Notebook: a nanobody against the DNA ligase 4 BRCT domain

Target, the DNA ligase 4 BRCT domain from Coprinopsis cinerea: DPDVIFKHLCFYLDSPANAQRHGMATRPKYEAAITKSFEEVEKLIKDNGGKIVDLDEPKLTHVVLDKRDDSRRVELMKRTSKPRRRHLVLSDYIEACIDEGTLLDEEGESF
Starting nanobody, numbered sequentially along the chain: QVQLQESGGGLVQAGGSLRLSCAASERTFRHYSIGWFRQAPGREREFLAQISRLGVMTYYAESVKDRTTISRDNAKNTVYLEMNNLNADDTGIYFCAAERSRYPTSESEYDYWGQGTQVTVSS

Predicted starting complex, target first:
Amino acid sequence: DPDVIFKHLCFYLDSPANAQRHGMATRPKYEAAITKSFEEVEKLIKDNGGKIVDLDEPKLTHVVLDKRDDSRRVELMKRTSKPRRRHLVLSDYIEACIDEGTLLDEEGESF
Amino acid sequence: QVQLQESGGGLVQAGGSLRLSCAASERTFRHYSIGWFRQAPGREREFLAQISRLGVMTYYAESVKDRTTISRDNAKNTVYLEMNNLNADDTGIYFCAAERSRYPTSESEYDYWGQGTQVTVSS
Repeated sequence: DPDVIFKHLCFYLDSPANAQRHGMATRPKYEAAITKSFEEVEKLIKDNGGKIVDLDEPKLTHVVLDKRDDSRRVELMKRTSKPRRRHLVLSDYIEACIDEGTLLDEEGESF
Repeated sequence: QVQLQESGGGLVQAGGSLRLSCAASERTFRHYSIGWFRQAPGREREFLAQISRLGVMTYYAESVKDRTTISRDNAKNTVYLEMNNLNADDTGIYFCAAERSRYPTSESEYDYWGQGTQVTVSS
């Protein structure tokens, strides 16, 4: 297969449904809109060679948040800091990589 | 930086529709998420909708989601807001704004704002 931007990367999408499955608090404002947005983000990731995985996946590389409900940031960092640090990004990062045609730095740090 | 210009405002009859445009001449415009806001006299600015840079993700305020559509045409460097079934409460100044956040950091704000376009809904 040809190389694509997100080849070998595994993404967890912090949707309201996913947060509930993992016992994390959600914020009801914008839940429907965030859910719909993550459906589109999932398509973007898959269309560019990435995989969608659950939070406990050992090969997880990126945790994706919607900027309108990023309150779980600290809890996600704690749950995904071992055995390897994961990159915490907004959904906008996905589009930025596609727009620029390359995998961009996740601000130079994993958490 | 981008200089944003709204257009398409004016007088609209209740029950009617509006279509606003947000444009910039700078080619970097296509790399920004664009939000639409409005402000009625004496009230705080209210978020309406936002569209991501590639147009794949759209976000709508619950109060208007059933009658509002945001879209963009990056070839024309323009973002559109359509709103149907207008009523008097939709009267106000409508603004577009641009932001480019990619990372979860402390509070992220829109970097650039247009001057606004007046929409007045008559009965």

All structures and outcomes here are computed, not measured: a structure prediction model scores the interface, and each effect on binding is read from that score.

1. Round one. Record: substitution set S33W, S52K, Y103F; standing against the working design: predicted to underperform it by a wide margin. Ser33, in CDR1, only grazes target Asp92. Ser52, in CDR2, hydrogen-bonds target Glu95, and in CDR3 the Tyr103 side chain bonds the backbone of target Asp105 and rests on target Glu106 and Glu107. For the variant, the model settles on no reliable placement. One likely factor is that phenylalanine lacks the hydroxyl tyrosine uses for hydrogen bonding, but the three mutations can't be separated. The starting sequence stays the working design.

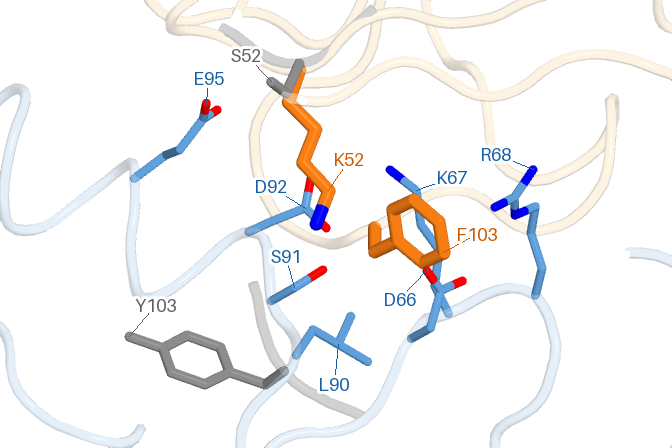
S52K and Y103F laid onto the earlier design's pose, near target Lys67, Asp92 and Glu95; old side chains are gray, new ones orange and target residues blue. In every panel, a dashed line is a polar contact in that particular model; the description keeps to bonds found in a majority of the models.

2. Round two. The pair Q50E, G55N appears detrimental to predicted binding. Both positions are in CDR2. Gln50 hydrogen-bonds target Lys67, while Gly55 has only a marginal contact with target Glu95. The new side chains get no trustworthy placement. A negative Glu50 could in principle attract Lys67, so simple charge matching doesn't explain the drop; the bulk that Asn55 adds may matter instead. The pair is dropped.

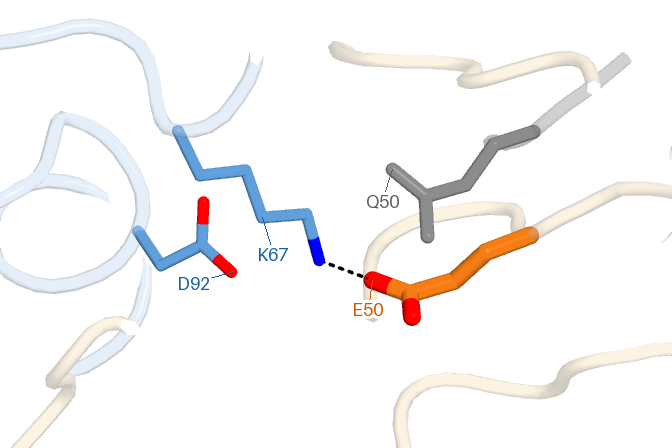
Q50E beside target Lys67 and Asp92.

3. Round three. Introduced into this binder, H31Y with V56M is a large setback for predicted binding. His31, in CDR1, hydrogen-bonds target Asp99 and packs against it. Val56, in CDR2, lies against target Glu40 and Glu95, and its backbone also hydrogen-bonds Glu95. Neither replacement can be placed with confidence. The longer Met56 may fit poorly where compact valine sat, though H31Y could equally be responsible. The working design is unchanged.

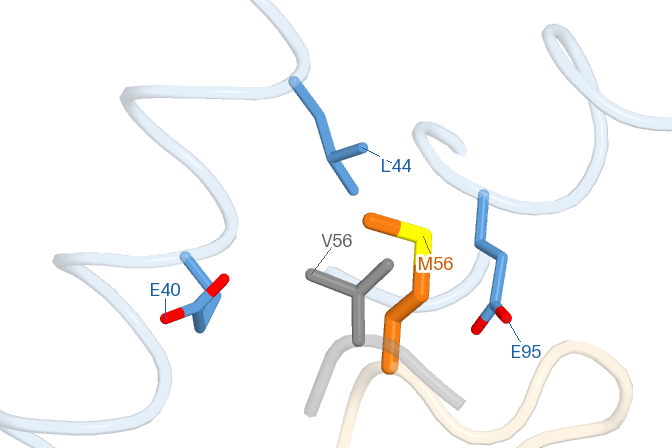
V56M beside target Glu40, Leu44 and Glu95.

4. Round four. So here's the deal with the L54T, R102K variant: it is predicted to bind the target much worse. Leu54, in CDR2, packs on target Glu95, Ile98 and Asp99, with a backbone hydrogen bond to Glu95. Arg102, in CDR3, covers target Ala96 and Leu104. The variant's interface is unresolved. Threonine is smaller and more polar than leucine, so weaker packing near Ile98 is a plausible cause, with R102K's share unknown. Neither mutation is kept.

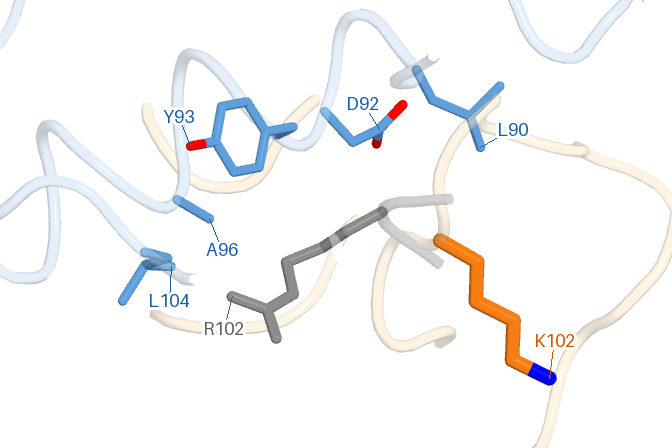
R102K laid onto the earlier design's pose, near target Leu90, Tyr93, Ala96 and Leu104.

5. Round five. S33N, G55A in the binder: likely a better binder than the working design, by computed ranking. In CDR1, Asn33 now hydrogen-bonds target Asp92, which Ser33 only grazed. In CDR2, Ala55 touches target Glu95 as lightly as Gly55 did. There are losses too: the backbone bonds from Arg53 and Val56 to Glu95, and Leu54's packing on target Asp99. The new polar contact at Asp92 may help, but the pair isn't separated. Both mutations carry forward.

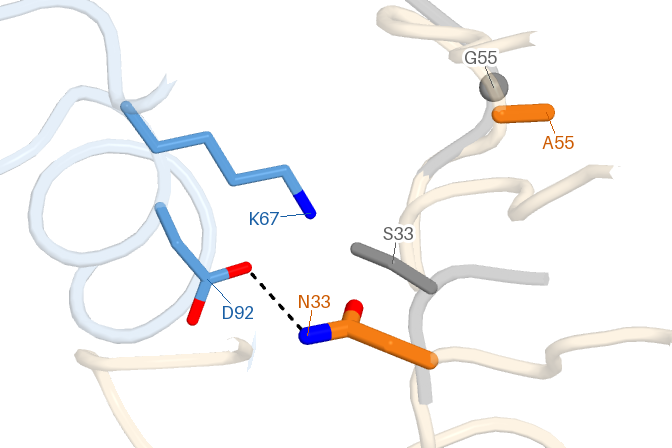
S33N and G55A, with target Lys67 and Asp92 drawn.

6. Round six. Record: substitution set M57W, S101Y; standing against the working design: expected to underperform it by a large margin. Met57, in CDR2, packs on target Ser91 and Glu95; Ser101, in CDR3, barely reaches target Asp92. Both become large aromatics, and no dependable interface emerges. Crowding is a reasonable inference, since both side chains grow, but which one does the harm is unknown. The round-five design remains in place.

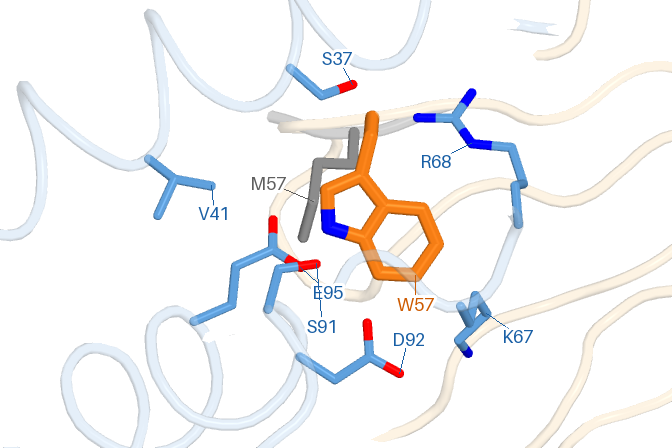
M57W near target Ser37, Val41, Ser91 and Glu95.

7. Round seven. The set R53D, T58K, P104F appears strongly detrimental to predicted binding. In the working design, CDR2's Arg53 forms a salt bridge with target Asp92 and packs on target Ala96 and Asp99. Thr58, also in CDR2, just meets target Arg68, and CDR3's Pro104 lightly touches target Lys67 and Leu90. The variant's contacts can't be assigned. Asp53 would put a negative charge close to acidic Asp92 and Asp99, so repulsion is a likely contributor among three changes. None is carried forward.

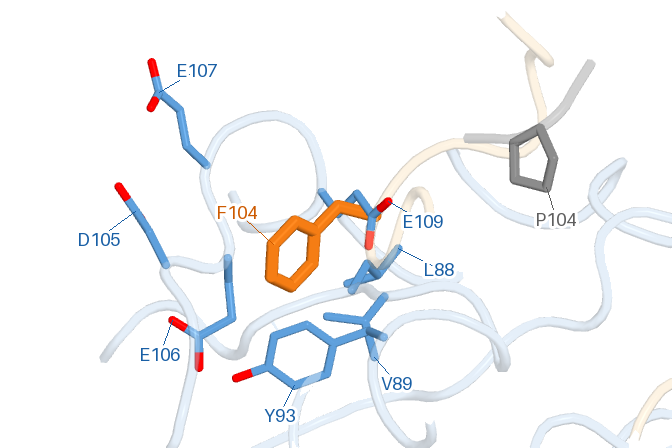
P104F laid onto the earlier design's pose, near target Leu88, Val89, Tyr93 and Asp105.

8. Round eight. Introduced into this binder, V56I with Y59S is a setback for predicted binding. Both residues are in CDR2. Ile56 keeps Val56's packing on target Glu40, Leu44 and Glu95. Tyr59 had rested on target Lys67 and Arg68, whereas Ser59 only brushes Arg68, and the whole pose shifts. Serine has no ring to cover those two long side chains, which may account for the loss. The working design keeps Val56 and Tyr59.

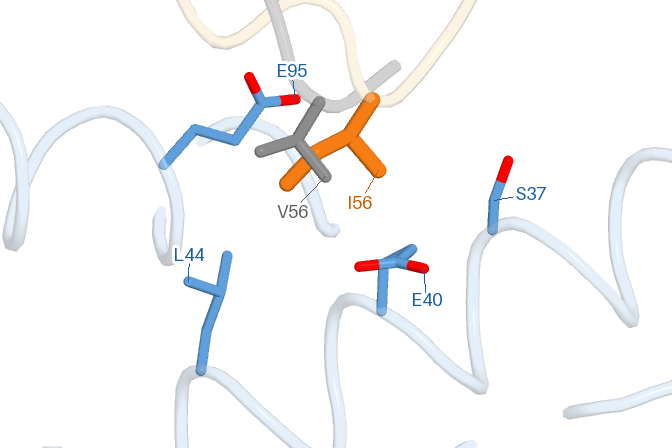
V56I beside target Ser37, Glu40, Leu44 and Glu95.

9. Round nine. So here's the deal with the V56I, R100Y, Y103H variant: it is predicted to bind the target much worse. Ile56 again preserves valine's contacts. In CDR3, Arg100's salt bridge with target Glu100 becomes a hydrogen bond from Tyr100, and His103 loses the packing Tyr103 had on target Leu90 and Glu109. The pose moves as well. Losing a full charge pair and an aromatic contact plausibly costs binding, though the shares are unclear. The set is rejected.

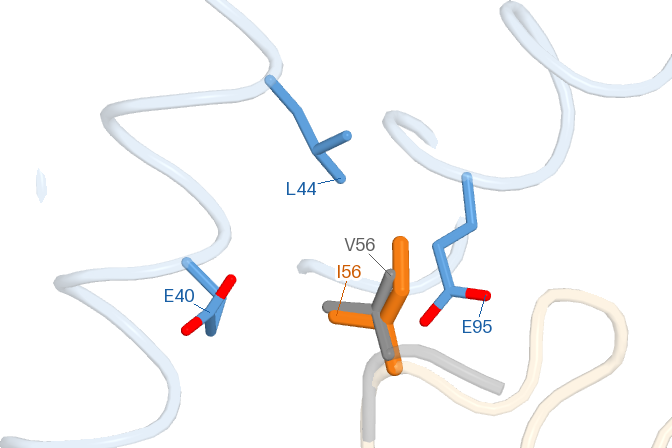
V56I in this variant, beside target Glu40, Leu44 and Glu95.

10. Round ten. H31R, R53L in the binder: likely a poorer binder than the working design, by prediction. CDR1's His31 gives up its bond to target Asp99, and Arg31 makes a salt bridge with target Glu100. In CDR2, Leu53 loses arginine's salt bridge with target Asp92 and packs on target Glu95 and Ala96. Within a shifted pose, Tyr59 trades target Lys67 for target Asp66, and framework residue Glu62 leaves target Lys29. One salt bridge replaces another, so the contacts don't clearly explain the drop. His31 and Arg53 stay.

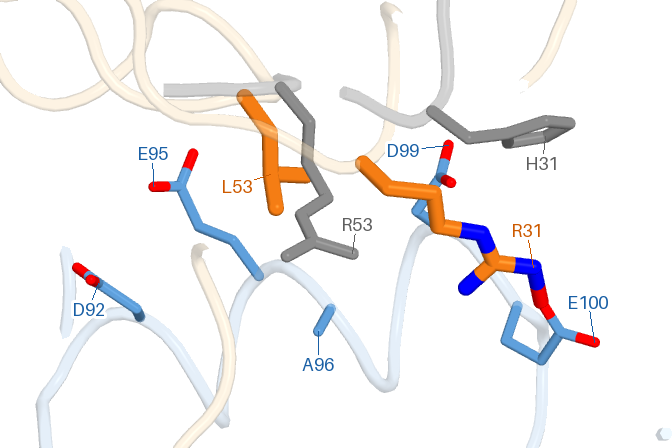
H31R and R53L near target Asp92, Glu95, Asp99 and Glu100.

11. Round eleven. Record: substitution set H31T, R53P; standing against the working design: modelled as far inferior. His31 starts from its hydrogen bond and packing on target Asp99, and Arg53 from its salt bridge with target Asp92. The model can't say with confidence where Thr31 and Pro53 end up. Proline restricts the backbone, which may disturb the CDR2 loop, but H31T also removes a ring, and the two aren't tested apart. Neither enters the working design.

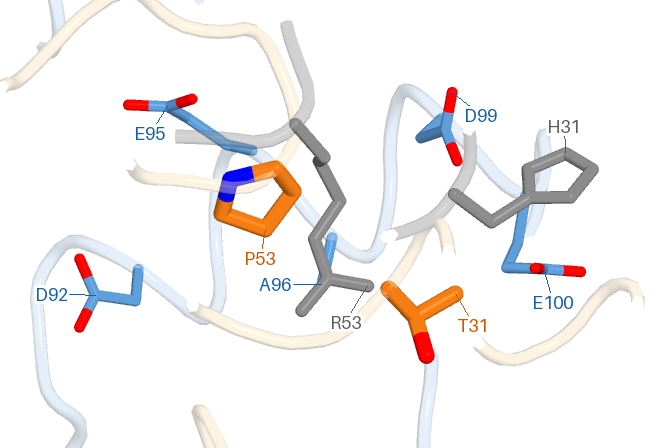
H31T and R53P near target Asp92, Ala96, Asp99 and Glu100.

12. Round twelve. The set R53L, S101H, R102L appears beneficial to predicted binding. In CDR2, Leu53 swaps the salt bridge with target Asp92 for packing on target Glu95 and Asp99. In CDR3, His101 lightly touches target Leu90 and Asp92. Leu102 replaces arginine's side-chain bond to the backbone of target Asp105 with packing on target Asp92, Tyr93 and Ala96, plus a backbone-to-backbone bond with Leu90. Elsewhere, binder Glu99 gains a salt bridge with target Lys67, and Tyr103 bonds the Asp105 backbone. Leucine's nonpolar side chain plausibly suits Tyr93 and Ala96, but credit belongs to the set. All three mutations join the working design.

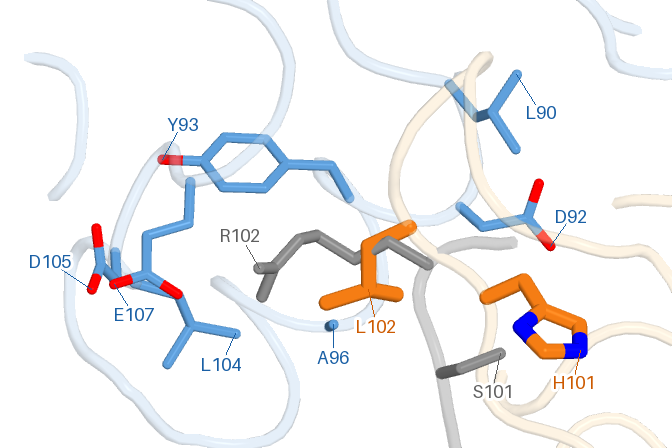
S101H and R102L near target Leu90, Asp92, Tyr93 and Ala96.

13. Round thirteen. Introduced into this binder, N33S with E109R is an improvement for predicted binding. N33S restores the original CDR1 serine, which now hydrogen-bonds target Asp92 just as Asn33 did. At the far end of CDR3, residue 109 has no steady target contact either as glutamate or as arginine. The one listed gain is His101 packing on target Leu90. These contacts offer little explanation for the better ranking, and the pair isn't separated. Both mutations are kept.

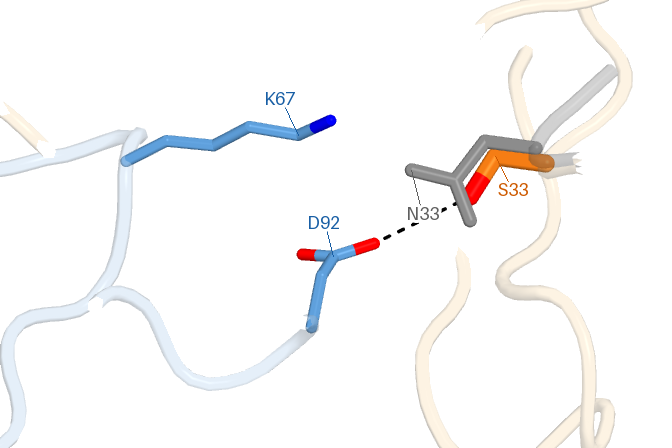
N33S near target Lys67 and Asp92.

14. Round fourteen. So here's the deal with the S33E, V56R, R100N variant: it is predicted to bind the target far worse. Ser33 gives up a setting where it hydrogen-bonds target Asp92, Val56 one where it packs on target Glu40, Leu44 and Glu95, and Arg100 a salt bridge with target Glu100. The replacements have no reliable pose. Glu33 would bring like charge toward Asp92, and Asn100 can't form a salt bridge, so lost charge complementarity is a fair inference for the set. The round-thirteen design stands.

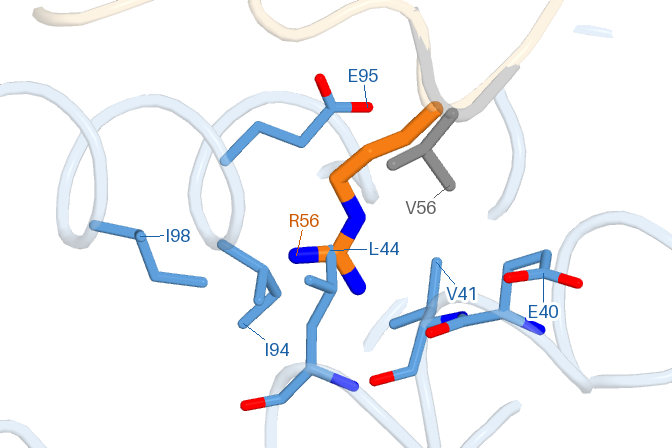
V56R laid onto the earlier design's pose, near target Glu40, Leu44, Glu95 and Ile98.

15. Round fifteen. E107G, Y110H in the binder: likely on par with the working design, by computed ranking. Both CDR3 positions lack steady target contact before and after, which fits a neutral result. Even so, the model loses two hydrogen bonds elsewhere, Ser33 to target Asp92 and Gln50 to target Lys67, without a clear change in rank. The mutations are not adopted.

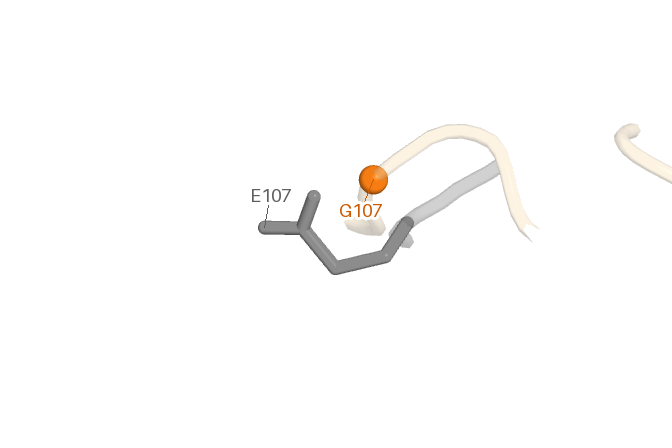
E107G, with no target residue close enough to be drawn.

16. Round sixteen. Record: substitution set S106R, E107G; standing against the working design: predicted to match it. In CDR3, Arg106 just reaches target Glu109, where Ser106 had no steady contact, and Gly107 remains free of the target. Tyr103 also gains packing on Glu109. The opposite charges of Arg106 and Glu109 could attract, but so slight a contact may add little. The working design stays as it was.

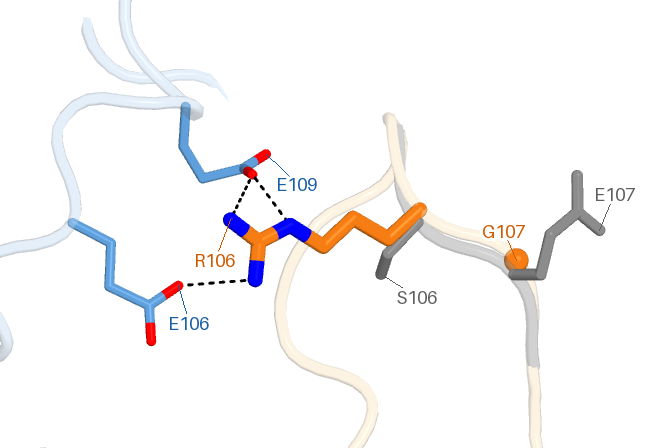
S106R and E107G near target Glu106 and Glu109.

The round-thirteen design finishes as the overall best, predicted to be far better than the starting nanobody. It differs from the start by R53L, G55A, S101H, R102L and E109R: QVQLQESGGGLVQAGGSLRLSCAASERTFRHYSIGWFRQAPGREREFLAQISLLAVMTYYAESVKDRTTISRDNAKNTVYLEMNNLNADDTGIYFCAAERHLYPTSESRYDYWGQGTQVTVSS

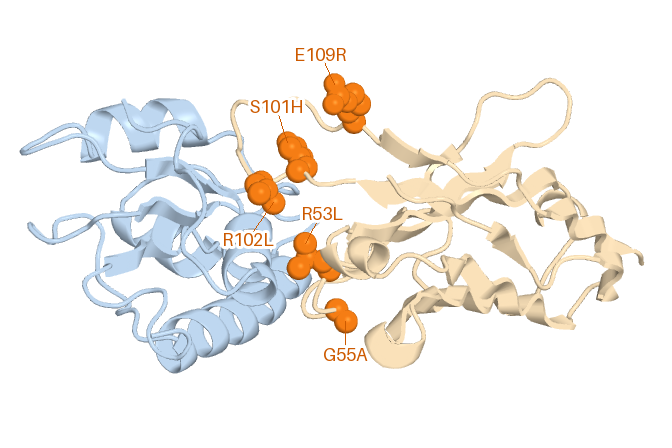
The whole final complex, with the target pale blue, the binder pale orange and the side chains that differ from the start shown as orange spheres.

What this target wants from a binder

The predictions favor a surface matched to an acidic helix, a nearby basic loop and a nonpolar strand. Against the helix, position 33 favors a small polar residue: serine or asparagine can bond target Asp92, while sets with tryptophan or glutamate fare badly. His31 and Arg100 look worth keeping, for target Asp99 and Glu100; every set replacing either one loses ground.

In CDR2, the predictions favor nonpolar Leu54, Val56 and Met57, and a small residue at 55. Even V56I appears only in losing sets, though its contacts hold and its partners may be to blame. Leu53 succeeds in one set and fails in another, so its value depends on context; aspartate and proline there appear only in sets that do much worse. Gln50 and Tyr59 serve target Lys67, with Tyr59 also covering Arg68.

In CDR3, Leu102 appears well suited to target Tyr93 and Ala96, and His101 to Leu90, though they arrived together. Tyr103 offers both a ring and a hydroxyl, and sets with phenylalanine or histidine there rank far lower. Pro104 packs along the strand, and its one replacement, phenylalanine, came in a failing set. Positions 106, 107 and 110 seem tolerant in the changes tried.

What to avoid, on these predictions, is added negative charge facing the acidic helix, oversized side chains in snug positions, and the loss of Tyr103 or Arg100.